# Changes to an antibody Fv against a Bacteroidales tetratricopeptide repeat protein

The target is a tetratricopeptide repeat protein from Bacteroidales: MKERIRNLLSTERADEAIAELDAFRNAGGSMDDELFYLLGNAWRKKGNWQMAMNNYLEAVHLNPGSPAQQALDIANEILDFYNKDMYNQ

The starting antibody Fv: VH: QVELVQSGAEVKKPGESLKISCKGSGYNINDYIFGWVRQAPGKGLEWMGIISLENGRTRYSPSFQGQVTISADKSISTAYLQWSSLKASDTAMYYCATFNIQLFALEYWGQGTLVTVSS VL: DIALTQPASVSGSPGQSITISCTGTSSDVGKRIIVSWYQQHPGKAPKLMIYDNVLRPSGVSNRFSGSKSGNTASLTISGLQAEDEADYYCSSVDLKRSFLVFGGGTKLTVL

A model of the two together, with the target as the first chain:
Amino acid sequence: MKERIRNLLSTERADEAIAELDAFRNAGGSMDDELFYLLGNAWRKKGNWQMAMNNYLEAVHLNPGSPAQQALDIANEILDFYNKDMYNQ
Amino acid sequence: QVELVQSGAEVKKPGESLKISCKGSGYNINDYIFGWVRQAPGKGLEWMGIISLENGRTRYSPSFQGQVTISADKSISTAYLQWSSLKASDTAMYYCATFNIQLFALEYWGQGTLVTVSS
Amino acid sequence: DIALTQPASVSGSPGQSITISCTGTSSDVGKRIIVSWYQQHPGKAPKLMIYDNVLRPSGVSNRFSGSKSGNTASLTISGLQAEDEADYYCSSVDLKRSFLVFGGGTKLTVL
Repeated sequence: MKERIRNLLSTERADEAIAELDAFRNAGGSMDDELFYLLGNAWRKKGNWQMAMNNYLEAVHLNPGSPAQQALDIANEILDFYNKDMYNQ
Repeated sequence: QVELVQSGAEVKKPGESLKISCKGSGYNINDYIFGWVRQAPGKGLEWMGIISLENGRTRYSPSFQGQVTISADKSISTAYLQWSSLKASDTAMYYCATFNIQLFALEYWGQGTLVTVSS
Repeated sequence: DIALTQPASVSGSPGQSITISCTGTSSDVGKRIIVSWYQQHPGKAPKLMIYDNVLRPSGVSNRFSGSKSGNTASLTISGLQAEDEADYYCSSVDLKRSFLVFGGGTKLTVL
């Protein structure tokens, strides 16, 4: 599943990646830190920073060593640089 | 998509001033962060700094702070890199590139501007 | 402060797979960084090949793949072709100082 999600993100198919991860959760699948990171990446590709950051927070909660922490830090820095409000997206 | 077109090659003497440009075109181009990258002959890529075309905010690499000026003209979607007094060591290829916040990476690159500073 | 270390050169024969490494200066920082990879042919601007450690932008061949293990990111090129001969740079965002940093670059030779 993780490799398939990575391939969907690499081929501009973020909506399909979100749908597959949502279906996995709805079927009772257990989301680990890597799946939360991938879901965060899918929402980032769509430009939905609130959903992206919420999923990155879940990933970091499960694994403080996740690359999701740097993704959060980069997003916050860039938003401050642009002086933009992500939550109104 | 986005296209970055840089000003032409320059041959200068030490002590002269220079301003080179990077003109962007494409949908929402003024929302992009433009960056400058130096590559001395036979050497690697060096990050110089960024500017937001939207608000004019800059952030310099410490190695280039006070050595160059990065500026922009939002009305013509153009970023600039400027020296008040060129040195021979400024001889390099200079690239502009856009930082894509969704990729966390430099997505679009200009063709480069060769600056040669010699006596 | 982040520094990215790459080998100066690597080589391979057509059809082989090769891997280029990019190692952070601190194992703790290196484990957390998000790495991108750029290809540069002589006289040309760099081209983005990999972002987010592992993802390909649109239009990049699936012969190029990225991975990361611990503090080392890797670019793997499978089915090596003559046009892959170029310089390759890893890069990461450096929020504390420069905003962005490049590795020293790796020259790939196809023999």

Every structure and binding outcome described here is a computational prediction, not a measurement.

## Candidate 1

The changes are L:I33T and L:L95W (H: and L: mark the antibody's heavy and light chains, target residues have no prefix, and each chain is numbered sequentially). L:I33 in CDR-L1 grazes Q70, while L:L95 in CDR-L3 rests against D73, I74 and E77.

Applied to the template, meaning the best design so far, the pair is predicted to be binding-neutral and is not kept. Threonine still grazes Q70, and tryptophan finds no stable contact, suggesting that the leucine's packing adds little.

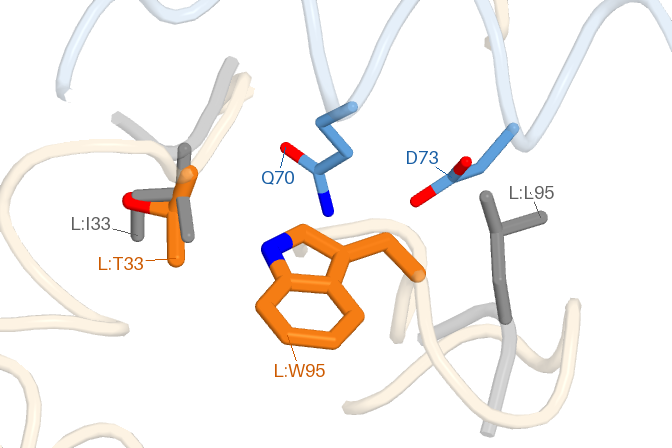
L:L95W and L:I33T near Q70 and D73, with old side chains in gray laid onto the new pose, new ones in orange and target residues in blue. Only one of the repeated predictions is pictured each time, with dashes for its possible hydrogen bonds; the text follows the consensus of the predictions, so the two can differ.

## Candidate 2

H:R59Y replaces CDR-H2's salt bridge to E77, L:S58R alters a CDR-L2 serine that brushes E12, and L:L95H replaces the leucine against D73, I74 and E77.

What these changes do, in the prediction, is leave binding as it was, so the template stands. Tyrosine only skims F81 and histidine meets D73 and E77, while L:R58 pairs with E12 and L:R32 reaches Q69. The gains and losses may cancel.

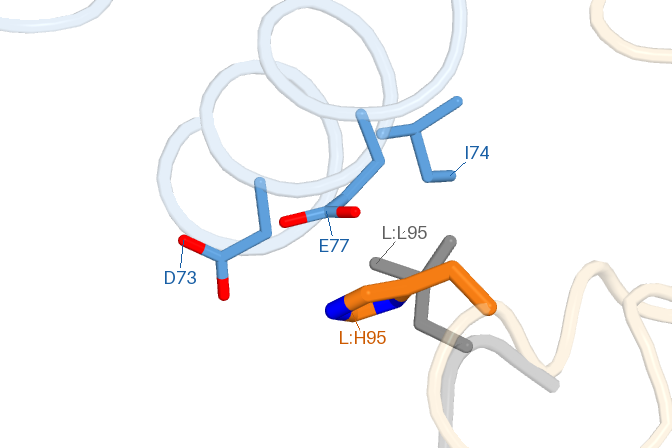
L:L95H beside D73, I74 and E77.

## Candidate 3

L:R32Y and L:I34Y put two tyrosines into CDR-L1. L:R32 hydrogen-bonds to the P64 backbone; L:I34 lies against Q70 and A71, and its backbone bonds to Q70.

Checked in silico, the pair looks like a wash and is set aside. The L:Y32 backbone bonds to Q70 and L:Y34 extends to I74, but H:F104 loses A71. The rings seem mainly to redistribute contacts.

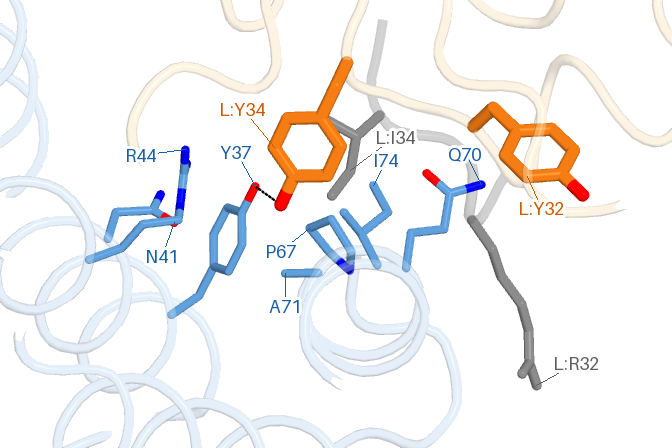
L:I34Y and L:R32Y near P67, Q70, A71 and I74.

## Candidate 4

H:F104R replaces a CDR-H3 ring nestled among R44, W49, A71, I74 and I78. With it come L:I33S, at the edge of Q70, and L:Y51M, replacing a framework tyrosine that touches and hydrogen-bonds to K45.

Applied to the template, the set disfavors predicted binding and is dropped. The modelled pose is too uncertain to read contacts from. Putting a charge into a largely hydrophobic site is a plausible cause, though the other changes may contribute.

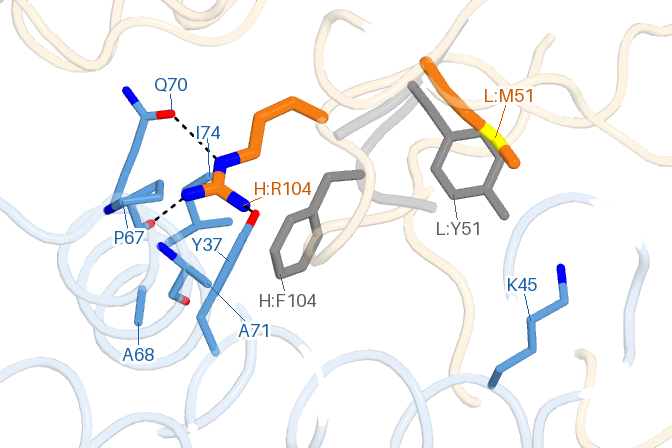
H:F104R and L:Y51M with Y37, K45, A71 and I74.

## Candidate 5

H:S52K lengthens a CDR-H2 residue lying against F81, and L:I33T again alters the isoleucine that grazes Q70.

What the pair does is leave computed binding about level, and the template stays. Threonine remains peripheral. Lysine spans F81 and Y82, presumably with its hydrocarbon stem, so reaching Y82 does not by itself appear sufficient.

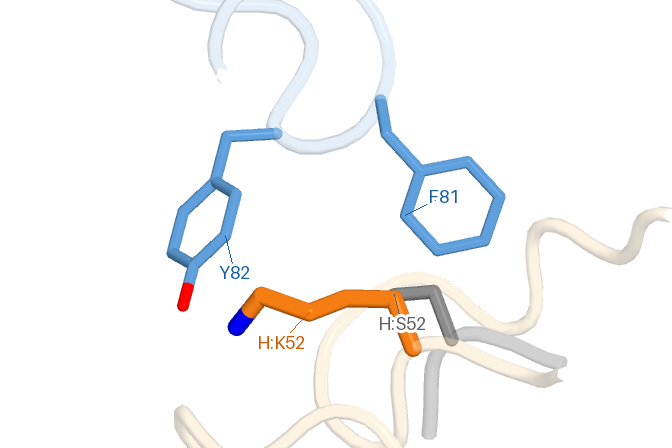
H:S52K beside F81 and Y82.

## Candidate 6

H:L103I reshapes a CDR-H3 residue in faint contact with R44, and L:D52F replaces the CDR-L2 aspartate that forms a salt bridge with that arginine.

In silico, this looks like a downgrade, and neither change is kept. No reliable pose emerges. Exchanging a charge partner for a bulky ring seems the likelier cause, but the two changes are not tested separately.

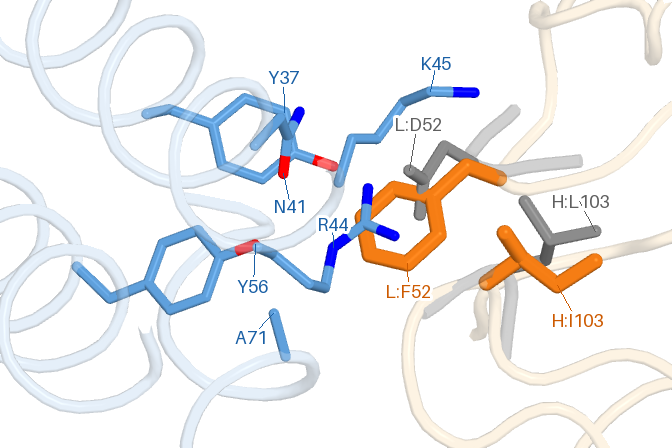
L:D52F and H:L103I near Y37, N41, R44 and K45.

## Candidate 7

H:R57K changes a CDR-H2 arginine that bonds to the D80 backbone and leans on F81. H:L103F enlarges the leucine that skims R44.

On the template, the pair is modelled as binding-neutral and goes no further. Lysine preserves both of the arginine's interactions, and phenylalanine only brushes R44 and K45. Although H:Q102 picks up K45, the interface chemistry is much the same, which probably explains the tie.

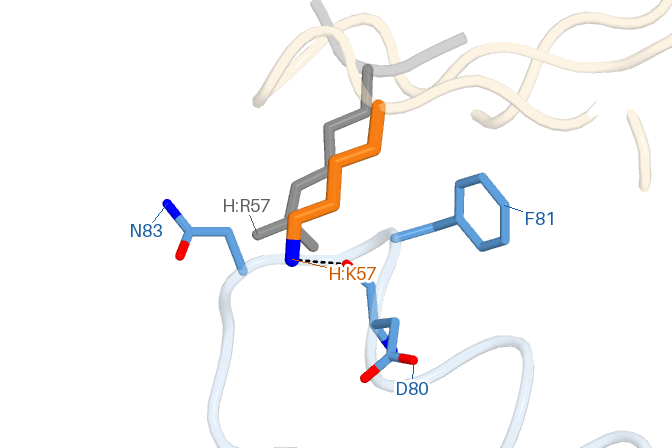
H:R57K with D80, F81 and N83.

## Candidate 8

H:R59H replaces the arginine paired with E77, and L:Y51D replaces the tyrosine hydrogen-bonded to K45.

The predicted effect, basically, is to leave binding where it was, so the template holds. Histidine makes no lasting contact, while aspartate forms a salt bridge with K45 and H:L103 settles against that lysine. One ion pair may be compensating for another.

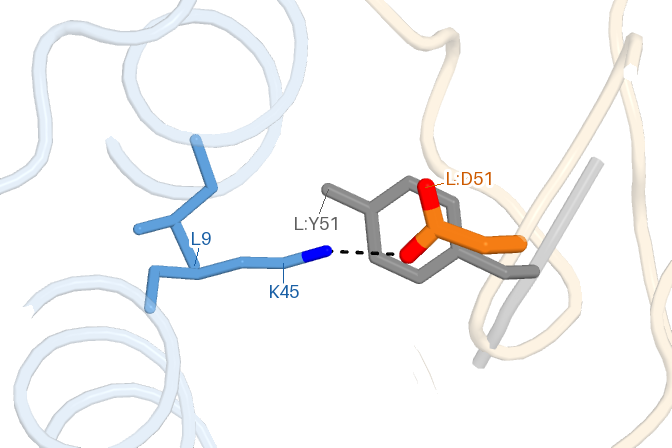
L:Y51D near L9 and K45.

## Candidate 9

H:F104L shrinks the residue set among R44, W49, A71, I74 and I78. L:D52R reverses the charge of R44's salt-bridge partner.

Checked computationally, the pair looks like a wash and is not adopted. Leucine retains only I74, and L:R52 sits near the like-charged R44. The pose shifts, breaking the H:R59 bridge to E77 and giving H:Q102 and L:R32 new hydrogen bonds. These contacts do not readily explain why the design holds level.

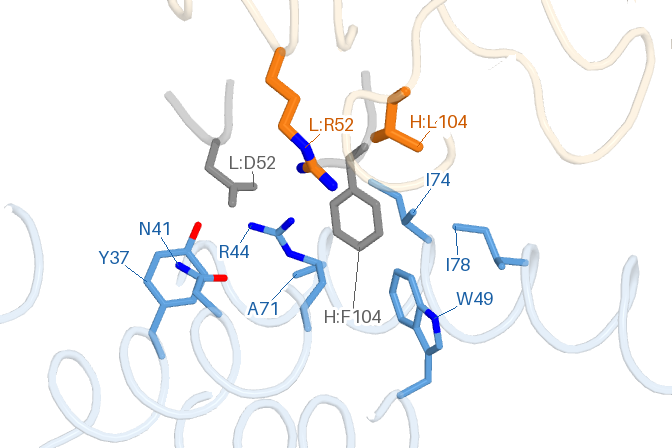
H:F104L and L:D52R with R44, W49, I74 and I78.

## Candidate 10

H:R59L removes the charge facing E77, and L:R56I changes a CDR-L2 arginine that just reaches S10.

Applied to the template, the changes are predicted to be neutral and are left behind. Leucine has no steady partner, while the L:I56 backbone bonds to S10. Different replacements of H:R59 have now tied, suggesting that its salt bridge is dispensable, though each comes with other changes.

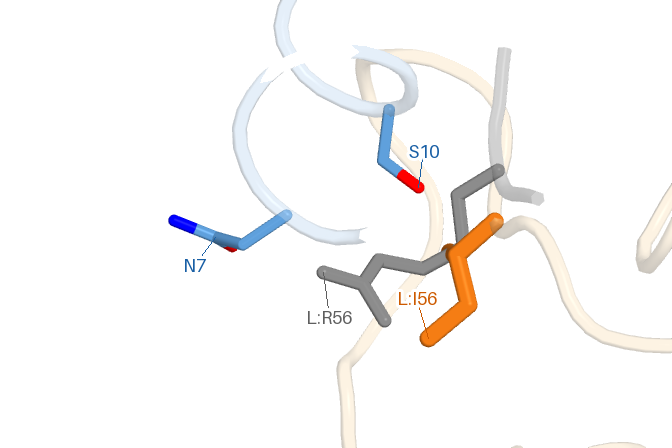
L:R56I near N7 and S10.

## Candidate 11

H:S52L replaces the serine against F81. H:Q102L replaces a CDR-H3 glutamine whose backbone bonds to R44.

What the pair does is boost predicted binding, and this candidate becomes the template. H:L52 covers F81 and Y82, and H:L102 keeps the backbone bond while adding contact with W49, although H:F99 loses I78. Nonpolar side chains probably suit these aromatic surfaces. Lysine at H:52 reached the same rings without benefit, so either leucine fits better there or the gain comes from H:L102.

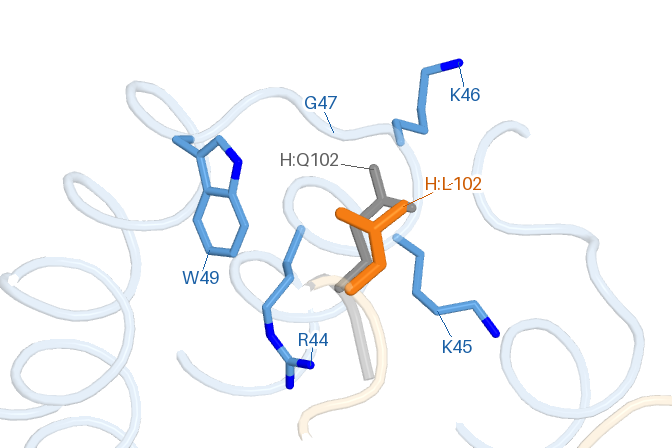
H:Q102L among R44, K45, G47 and W49.

## Candidate 12

H:I33F puts a ring in CDR-H1 where isoleucine meets F81 and Y82. L:L95T shortens the leucine against D73, I74 and E77.

Checked in silico, this looks like an upgrade, and both changes enter the template. Phenylalanine contacts the same two aromatics, while threonine keeps D73 and I74, and L:F99 takes up E77. Better ring packing, an easier fit for a small polar residue beside the acidic side chains, or both could be responsible.

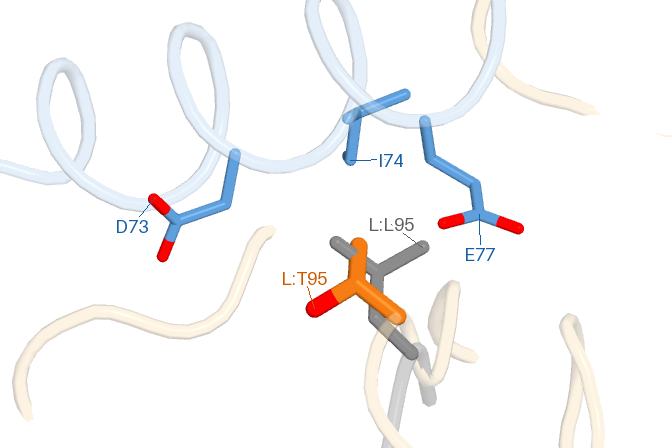
L:L95T beside D73, I74 and E77.

## Candidate 13

H:T58S trims a CDR-H2 threonine that grazes F81. L:T95L restores leucine where threonine touches D73 and I74.

Applied to the template, the pair is predicted to disfavor binding and is rejected. Serine still grazes F81, leucine regains E77, and H:L102 adds packing against R44, so more contact need not be better. Since H:58 is peripheral, the likelier reading is that this template prefers threonine at L:95.

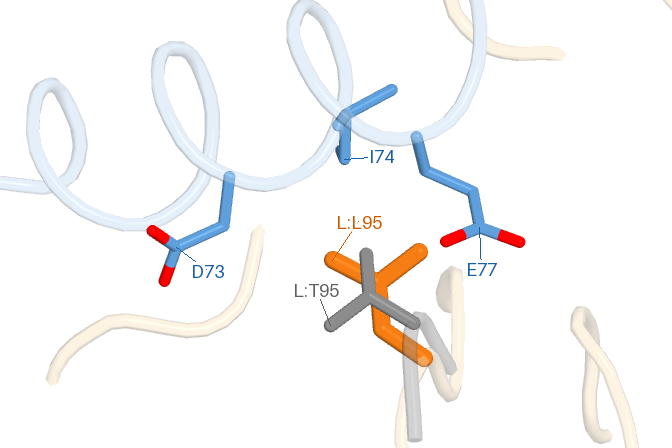
L:T95L beside D73, I74 and E77.

## Candidate 14

H:L103V shortens the leucine skimming R44 and K45. H:F104W enlarges the ring among R44, W49, A71, I74 and I78.

What these changes do is leave expected binding about the same, so neither is carried forward. Valine brushes R44, and tryptophan keeps the phenylalanine's partners while adding Y56 and A75. The site apparently has room for a larger ring, with no evident benefit in this pairing.

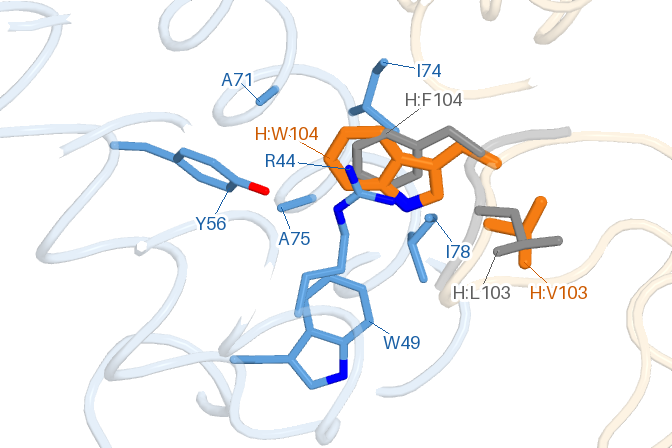
H:F104W and H:L103V with R44, W49, Y56, I74, A75 and I78.

## Candidate 15

H:G56D changes a CDR-H2 glycine with no stable target contact, H:R57T replaces the arginine lying on F81, and L:Y51T replaces the tyrosine bonded to K45.

In silico, the set looks like an upgrade and becomes the template. H:T57 both touches F81 and bonds to its backbone, while H:D56 has no steady partner. L:T51 only grazes K45, which now pairs with L:D52 and bonds to the H:L102 backbone. Removing the tyrosine may free K45 for these partners, outweighing lost light-chain interactions with L9, S10 and Q70, but no single change can be credited.

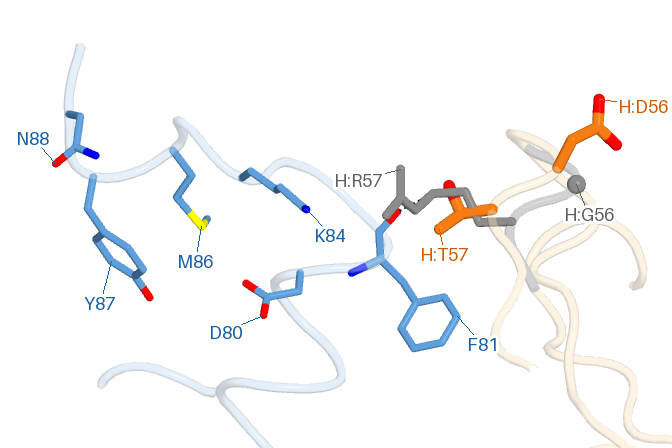
H:R57T and H:G56D near D80, F81 and K84.

## Candidate 16

L:R32N shortens an arginine that now lies along G65, S66 and Q69. L:T95L again replaces the threonine on D73 and I74.

Applied to the template, the pair strongly disfavors predicted binding and is discarded. Asparagine touches only P67, leucine again reaches E77, and H:F33 gains I78. The drop exceeds that of candidate 13, which shares L:T95L, so losing the arginine's reach along the target loop may carry its own cost.

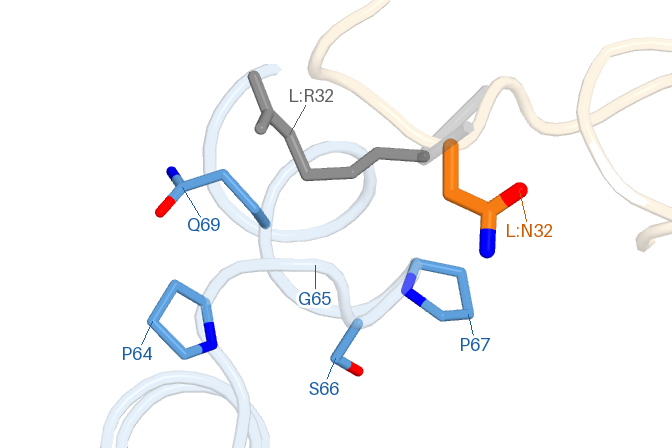
L:R32N beside P64, G65, S66, P67 and Q69.

## What the target wants from a binder

Candidate 15 is the best design overall, with far better predicted binding than the start. It carries H:I33F, H:S52L, H:G56D, H:R57T, H:Q102L, L:Y51T and L:L95T.

Its sequence: VH: QVELVQSGAEVKKPGESLKISCKGSGYNINDYFFGWVRQAPGKGLEWMGIILLENDTTRYSPSFQGQVTISADKSISTAYLQWSSLKASDTAMYYCATFNILLFALEYWGQGTLVTVSS VL: DIALTQPASVSGSPGQSITISCTGTSSDVGKRIIVSWYQQHPGKAPKLMITDNVLRPSGVSNRFSGSKSGNTASLTISGLQAEDEADYYCSSVDTKRSFLVFGGGTKLTVL

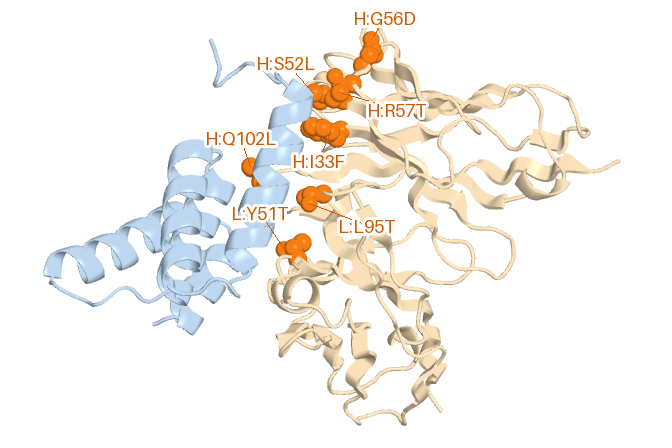
The final complex, with the target pale blue, the binder pale orange and side chains that differ from the start as orange spheres.

The predictions favor hydrophobic cover over two patches. Around F81 and Y82, they favor an aromatic at H:33 and aliphatic residues at H:50 and H:52, with H:N55 and H:T57 bonding to the F81 backbone. Around W49, I74 and I78, they favor isoleucine at H:101 and an uncharged hydrophobe such as phenylalanine at H:104, with leucine nearby at H:102.

At the polar edges, the favored design engages R44 and K45 through L:D52 and the H:102 backbone, beside a small residue at L:51. It keeps a long arginine at L:32, L:I34 and L:V93 at Q70, and a compact threonine at L:95. H:59 appears tolerant of substitution.

The predictions argue against combinations that put arginine at H:104, phenylalanine at L:52 or asparagine at L:32, or that return leucine to L:95. Because every candidate combines changes, these preferences for individual positions remain inferences.